Minibinder variants against a bacterial nucleotidyltransferase substrate binding protein

The binder covers a loop and the flanking helical surface of a bacterial nucleotidyltransferase substrate binding protein of the TIGR01987 family. This patch mixes hydrophobic side chains with charged and polar ones, and the 84-residue minibinder meets it with its second and third helices. Every structure and effect on binding described here comes from computation, not experiment.

Target sequence: MENLDVRWKQRFDNFKKAFAQLDKAVLQGDFNELERQGLIKSFEYTYELAWNTMRDFLIQKWNVDLMGSKDTIRLAFNLSLIDDGEVWMEMVKSRNLTSHTYNMETASFVENDIERKYHLAFKKLIARFDSEE

Starting binder sequence: GAEEQLREMQRVLRRLRRRIKAAKEAGADPKRVAKLGKLAYFAQQLIDEFLGQSAAERKLRRKMIRKILAQIKKEVEELEREVQ

Co-folded model of the target and the binder:
């Protein structure tokens, strides 16, 4: 069992690696159907690492118990770890949507939100965590 | 029952908020006071939602709320010692 400070930093390293792949995909643009599926999978992976990094950080720094992404995001916003809580709550909805039934219309909406909102939110969170190291 | 648990948690949080305010007025560190205020606000949000949860979810949320309240209490006690 590792100490909690090591846990959030290890997760953060993986979050940054996942974001680097997402960032490359977003910068490419003009997705065919297969590339869109890849983008969405990259978002799912990046999002899971991002909110779990928040969770590990908040547990370590504030000695709280956090059970899921919504509670984690809410506390992160209340503590000013993030300032875009509504965007993060939209990610919760998008993540749920992609795990149930995949279709062209849903994929298109999620793709647009990744490019227009979620990519920036991840980037801002990374910058915020870099300042905590 | 659930309503009694809710009232207990509300009473504890209300008391802690009064202690935070008193510590602030006694000159406690503003950053630490602000931190506790934000934790108290988060705890209040969870308490406000408590009765709307299923019985299984209430069990888990009660544990989370109690841990947050315990953390606030610990920090308030430290602030109180520092400002006496």
């Amino acid at each position: 069992m590792e100490n909690l400070d090591v846990r959030w930093k290890q997760r953060f390293d993986n979050f940054k690696k996942a974001f680097a792949q997402l960032d490359k995909a977003v910068l490419q643009g003009d997705f065919n159907e297969l590339e869109r599926q890849g983008l969405i999978k990259s978002f799912e992976y990046t999002y899971e690492l991002a909110w779990n990094t928040m969770r590990d950080f908040l547990i370590q720094k504030w000695n709280v118990d956090l059970m899921g992404s919504k509670d984690t995001i809410r506390l992160a916003f209340n503590l000013s770890l993030i300032d875009d809580g509504e965007v993060w709550m939209e990610m919760v909805k998008s993540r749920n949507l992609t795990s149930h039934t995949y279709n062209m219309e849903t994929a298109s909406f999620v793709e647009n939100d990744i490019e227009r909102k979620y990519h920036l939110a991840f980037k801002k969170l990374i910058a915020r965590f870099d300042s905590e190291e | 029952g659930a309503e009694e648990q809710l009232r207990e948690m509300q009473r504890v949080l209300r008391r802690l908020r009064r202690r935070i305010k008193a510590a602030k007025e006694a000159g406690a560190d503003p950053k630490r006071v602000a931190k506790l205020g934000k934790l108290a606000y988060f705890a209040q949000q969870l308490i406000d939602e408590f009765l709307g949860q299923s019985a299984a979810e209430r069990k888990l949320r009660r544990k989370m709320i109690r841990k947050i309240l315990a953390q606030i209490k610990k920090e308030v006690e430290e602030l109180e010692r520092e400002v006496q």

All substitutions are in the binder. Each variant is compared with the parent sequence, meaning the best design up to that point.

With F42Y in place, the binder is predicted to bind the target less well. Phe42, on helix 2, rests against the target's Leu66, Arg74 and Leu75, whereas the tyrosine variant has no reliable bound model. The added hydroxyl may be hard to accommodate in this largely nonpolar contact. Phe42 stays.

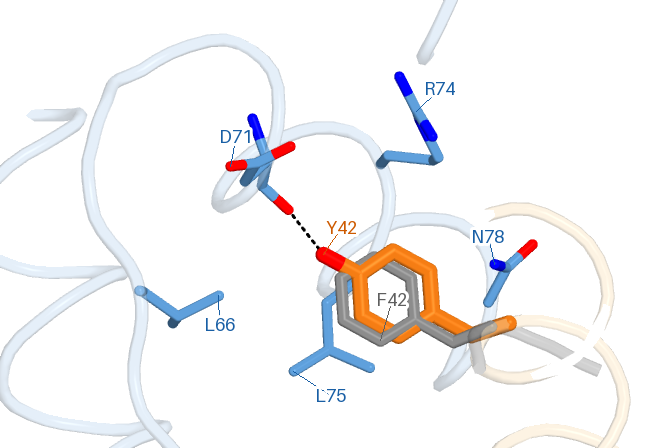
F42Y beside target Leu66, Arg74 and Leu75, with the old side chain gray, the new one orange and target residues blue. These views use one predicted model apiece and draw its polar contacts as dashes; some don't hold up in repeat predictions, and the text doesn't count them.

After K35E and M64Q, the binder is predicted to bind more tightly. On helix 2, Glu35 keeps the lysine's contact with target Trp62 and adds a salt bridge to target Lys61. On helix 3, Met64 only leans on target Asp65, while Gln64 also reaches Met67 and hydrogen-bonds to the Asp65 backbone and to Asp71. Binder Leu36 and Gln71 gain contact with Trp62 too. Both substitutions supply polar partners, but their contributions cannot be separated. The pair enters the parent sequence.

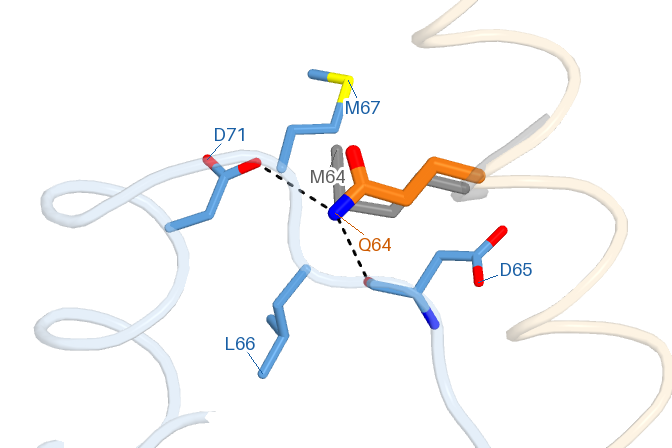
M64Q with target Asp65, Leu66, Met67 and Asp71.

In this model, E49D with I68L appears to leave binding about where it was. Asp49 on helix 2 preserves the glutamate's salt bridge to target Arg74, while Leu68 on helix 3 only grazes target Val64, against which isoleucine sits. Binder Glu35 loses its bridge to Lys61, and binder Leu36 its contact with Trp62, at no evident net cost. Neither substitution is kept.

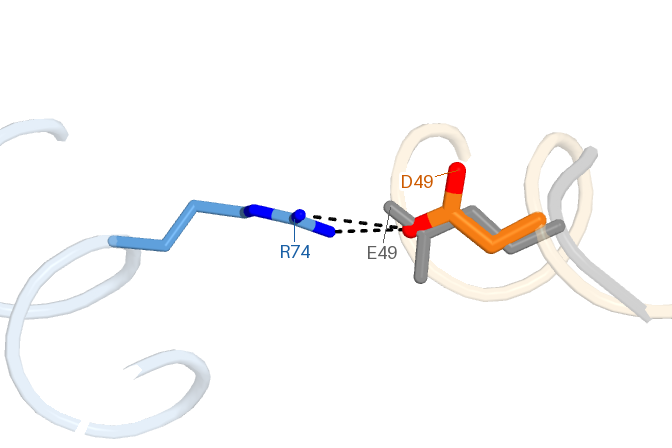
E49D beside target Arg74.

With Q71M installed, the design is expected to be a far inferior binder. Gln71, on helix 3, lies against target Trp62, and the methionine variant cannot be placed on the target with confidence. The polar amide may matter at this edge of the loop, so glutamine remains.

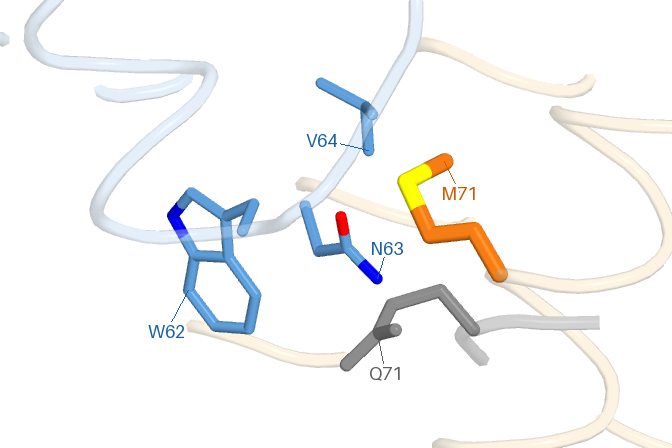
Q71M laid onto the parent's pose, near target Trp62, Asn63 and Val64.

F42T is predicted to impair binding severely and is dropped. No dependable complex emerges to show what replaces the ring's contacts with target Leu66, Arg74 and Leu75. A short, branched threonine presumably cannot span that surface, and it is also less suited to a helix.

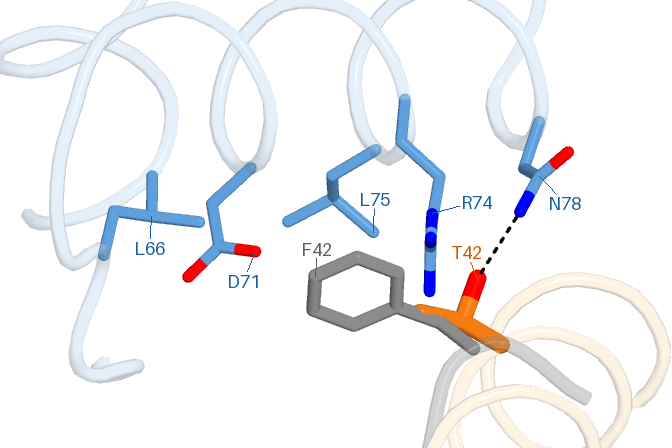
F42T among target Leu66, Asp71, Arg74, Leu75 and Asn78.

Set against the parent sequence, the Q71V variant has far inferior predicted binding. Its bound position is uncertain, leaving the fate of the contact with target Trp62 unknown. Valine and methionine differ in shape but both lack an amide, which suggests that hydrophobicity cannot stand in for glutamine here. Gln71 is retained.

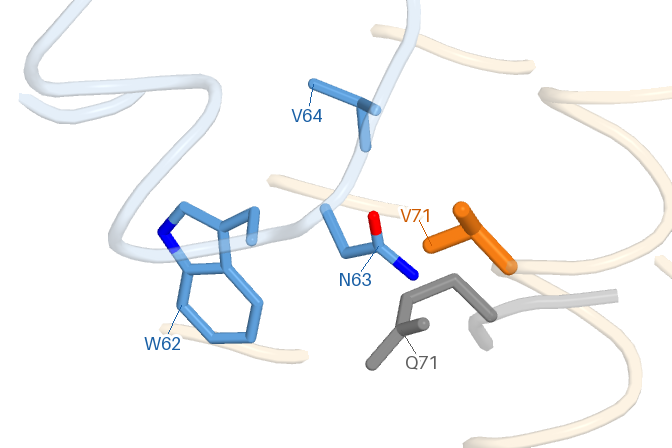
Q71V laid onto the parent's pose, near target Trp62, Asn63 and Val64.

With Y41K in place, the binder is expected to bind the target far better. In the parent sequence, Tyr41 on helix 2 only brushes target Asn78, and lysine does the same, so the contacts do not explain the gain. Lys41 is carried forward.

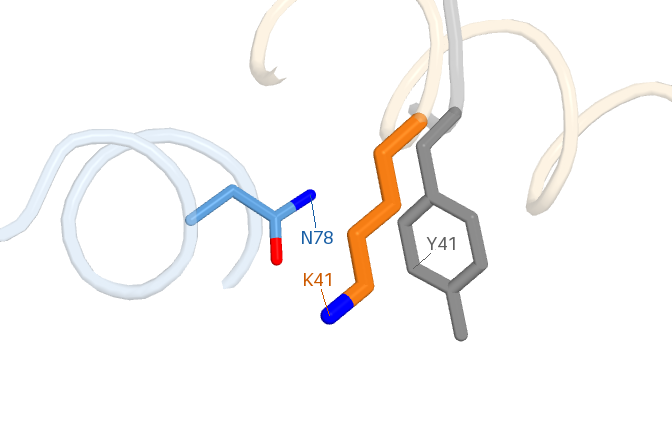
Y41K beside target Asn78.

After L46H and Q64K, the binder is predicted to bind much more loosely. Leu46, on helix 2, lies at the fringe of target Asp71 and Arg74, while Gln64 hydrogen-bonds to Asp71 and the Asp65 backbone. The variant has no trustworthy bound arrangement. Lysine cannot both donate and accept hydrogen bonds as an amide does, but the histidine could also be responsible. Both are set aside.

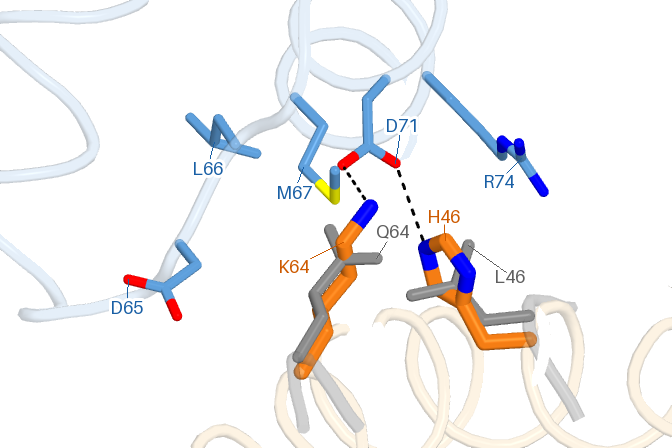
Q64K and L46H with target Asp65, Met67, Asp71 and Arg74.

E49D on its own appears to leave the modelled binder no better or worse. Either acid forms the salt bridge with target Arg74, suggesting that the pairing tolerates a shorter side chain. The parent sequence keeps Glu49.

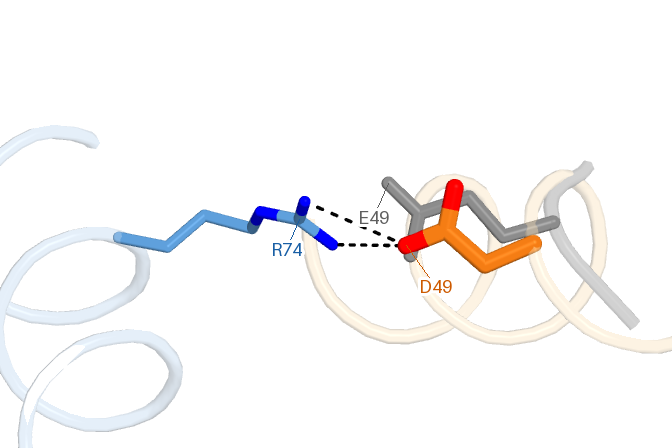
E49D and target Arg74.

With Q45W installed, the design is predicted to be an inferior binder. Gln45, on helix 2, lies along target Arg74 and hydrogen-bonds to target Asn78. Tryptophan still touches Arg74, but the hydrogen bond disappears, as does binder Glu49's salt bridge. The bulky ring seems to disturb these polar contacts without making up for them, and it is not adopted.

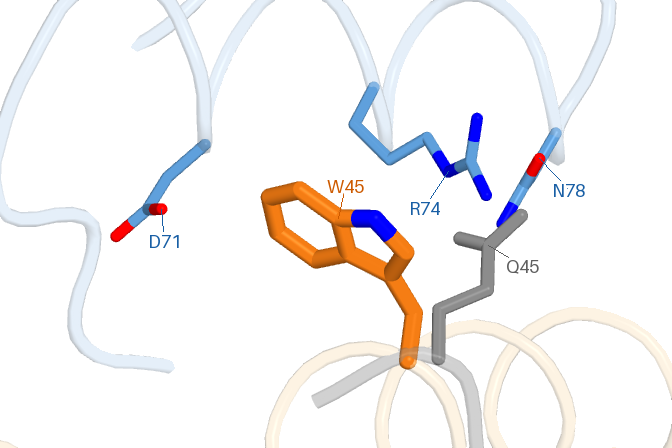
Q45W with target Asp71, Arg74 and Asn78.

Q45N together with Q71L is expected to impair binding greatly. The parent's contacts, from Gln45 to target Arg74 and Asn78 and from Gln71 to target Trp62, give way to an uncertain placement. Asparagine may be too short to reach Asn78, and leucine is another nonpolar replacement at position 71, but neither effect is isolated. Both glutamines stay.

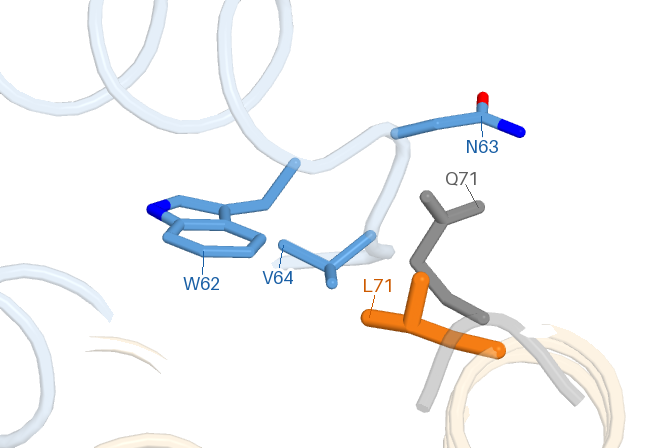
Q71L laid onto the parent's pose, near target Trp62, Asn63 and Val64.

Compared with the parent sequence, the K38G variant shows far superior computed binding. Lys38, on helix 2, presses against target Asn78 and Leu79, whereas glycine only skims these residues and Leu75. Binder Lys41 now settles against Asn78. Removing a long, charged side chain may relieve crowding and let the helix seat better, despite glycine's usual cost to helix stability. Gly38 joins the parent sequence.

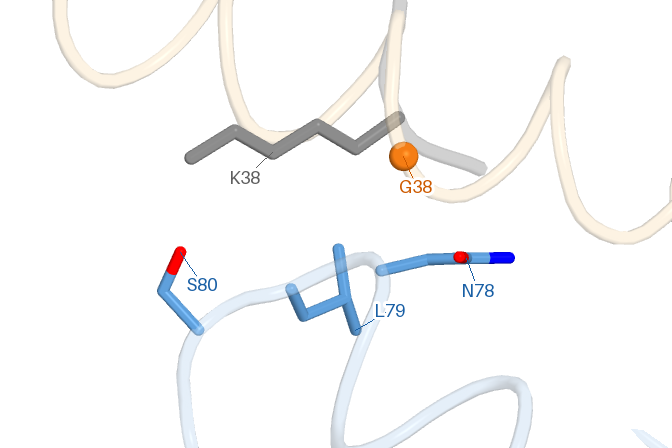
K38G near target Asn78, Leu79 and Ser80.

With E49N in place, the binder is predicted to bind about as well as before. Neutral Asn49 gives up the salt bridge to target Arg74 and finds no lasting partner, and binder Leu39 loses contact with target Leu75. The bridge therefore seems to contribute little, perhaps because water competes for both charges. Glu49 is kept.

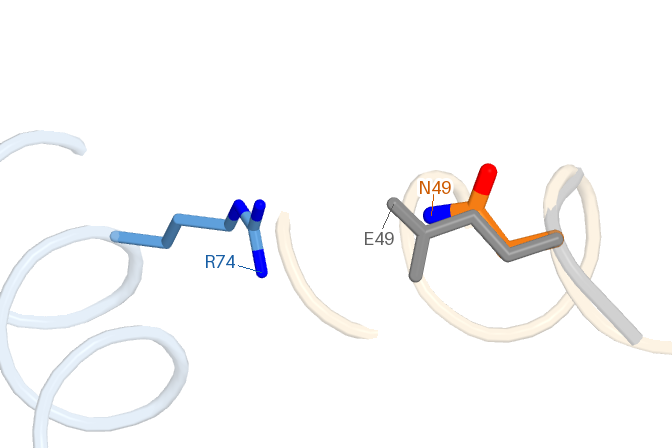
E49N beside target Arg74.

After A23L and E35Q, the binder is expected to bind much as before. Position 23, on helix 1, makes no persistent target contact as either alanine or leucine. Gln35 stays against target Trp62 but loses the salt bridge to Lys61, which suggests that a negative charge is optional here. Neither substitution is carried forward.

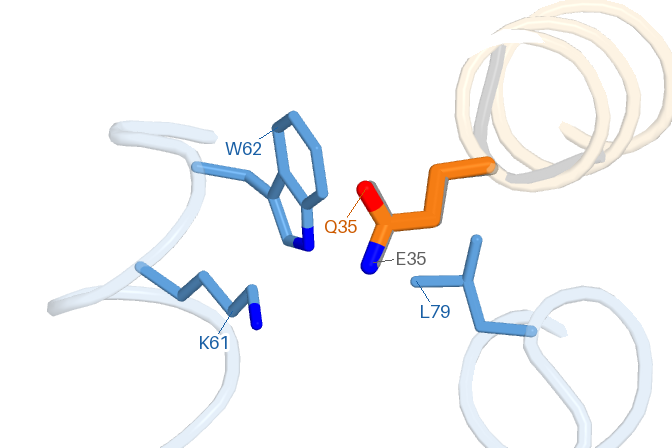
E35Q with target Lys61, Trp62 and Leu79.

In this model, I68M appears to make the binder neither better nor worse. Methionine covers target Val64 as isoleucine does, consistent with a hydrophobic contact that accepts several shapes. Ile68 remains.

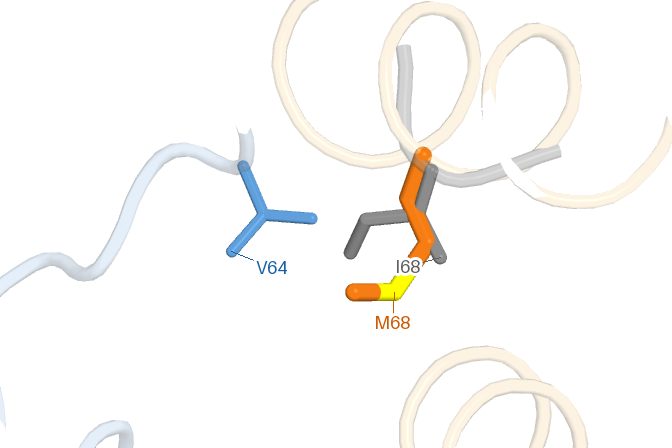
I68M beside target Val64.

With R62Y installed, the design is expected to be a roughly equivalent binder. Binder position 62 is on helix 3, but neither arginine nor tyrosine there engages the target consistently. The parent sequence is unchanged.

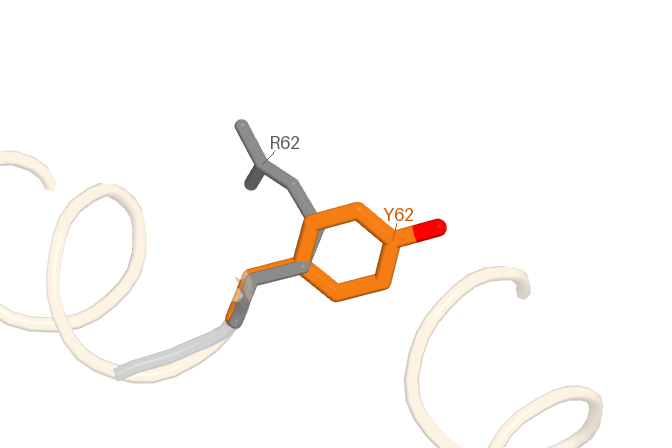
R62Y, with no target residue close enough to be drawn.

The best design overall carries K35E, K38G, Y41K and M64Q. It is predicted to bind far better than the starting design, and its interface is modelled with confidence.

Final binder sequence: GAEEQLREMQRVLRRLRRRIKAAKEAGADPKRVAELGGLAKFAQQLIDEFLGQSAAERKLRRKQIRKILAQIKKEVEELEREVQ

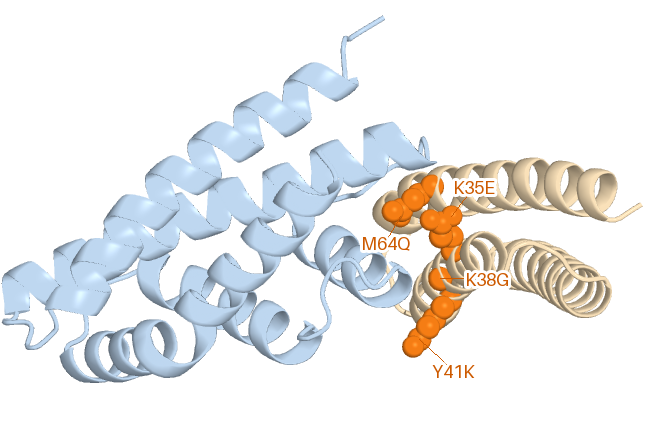
The final complex, with the target pale blue, the binder pale orange and the side chains that differ from the start as orange spheres.

On helix 2, the predictions favor a hydrophobic center with polar edges. Binder Phe42 spans target Leu66, Asp71, Arg74 and Leu75, and binder Leu39, which is never varied, meets Trp62, Leu75 and Leu79. Glutamine at position 45 supplies a hydrogen bond to target Asn78. Nearby, the largest predicted gains come from glycine in place of lysine at 38 and lysine in place of tyrosine at 41, the latter without a clear structural reason. Position 35 accepts glutamate or glutamine against target Trp62.

On helix 3, the predictions favor glutamine at 64, bonding to the target's Asp65 backbone and Asp71, although that position is only ever changed alongside another. They also favor glutamine at 71 beside target Trp62, while position 68 accepts several hydrophobic side chains near target Val64. Binder positions 23, 49 and 62 tolerate the replacements tried. The changes to avoid are tyrosine or threonine at 42, tryptophan at 45, nonpolar residues at 71, and the combination of His46 with Lys64.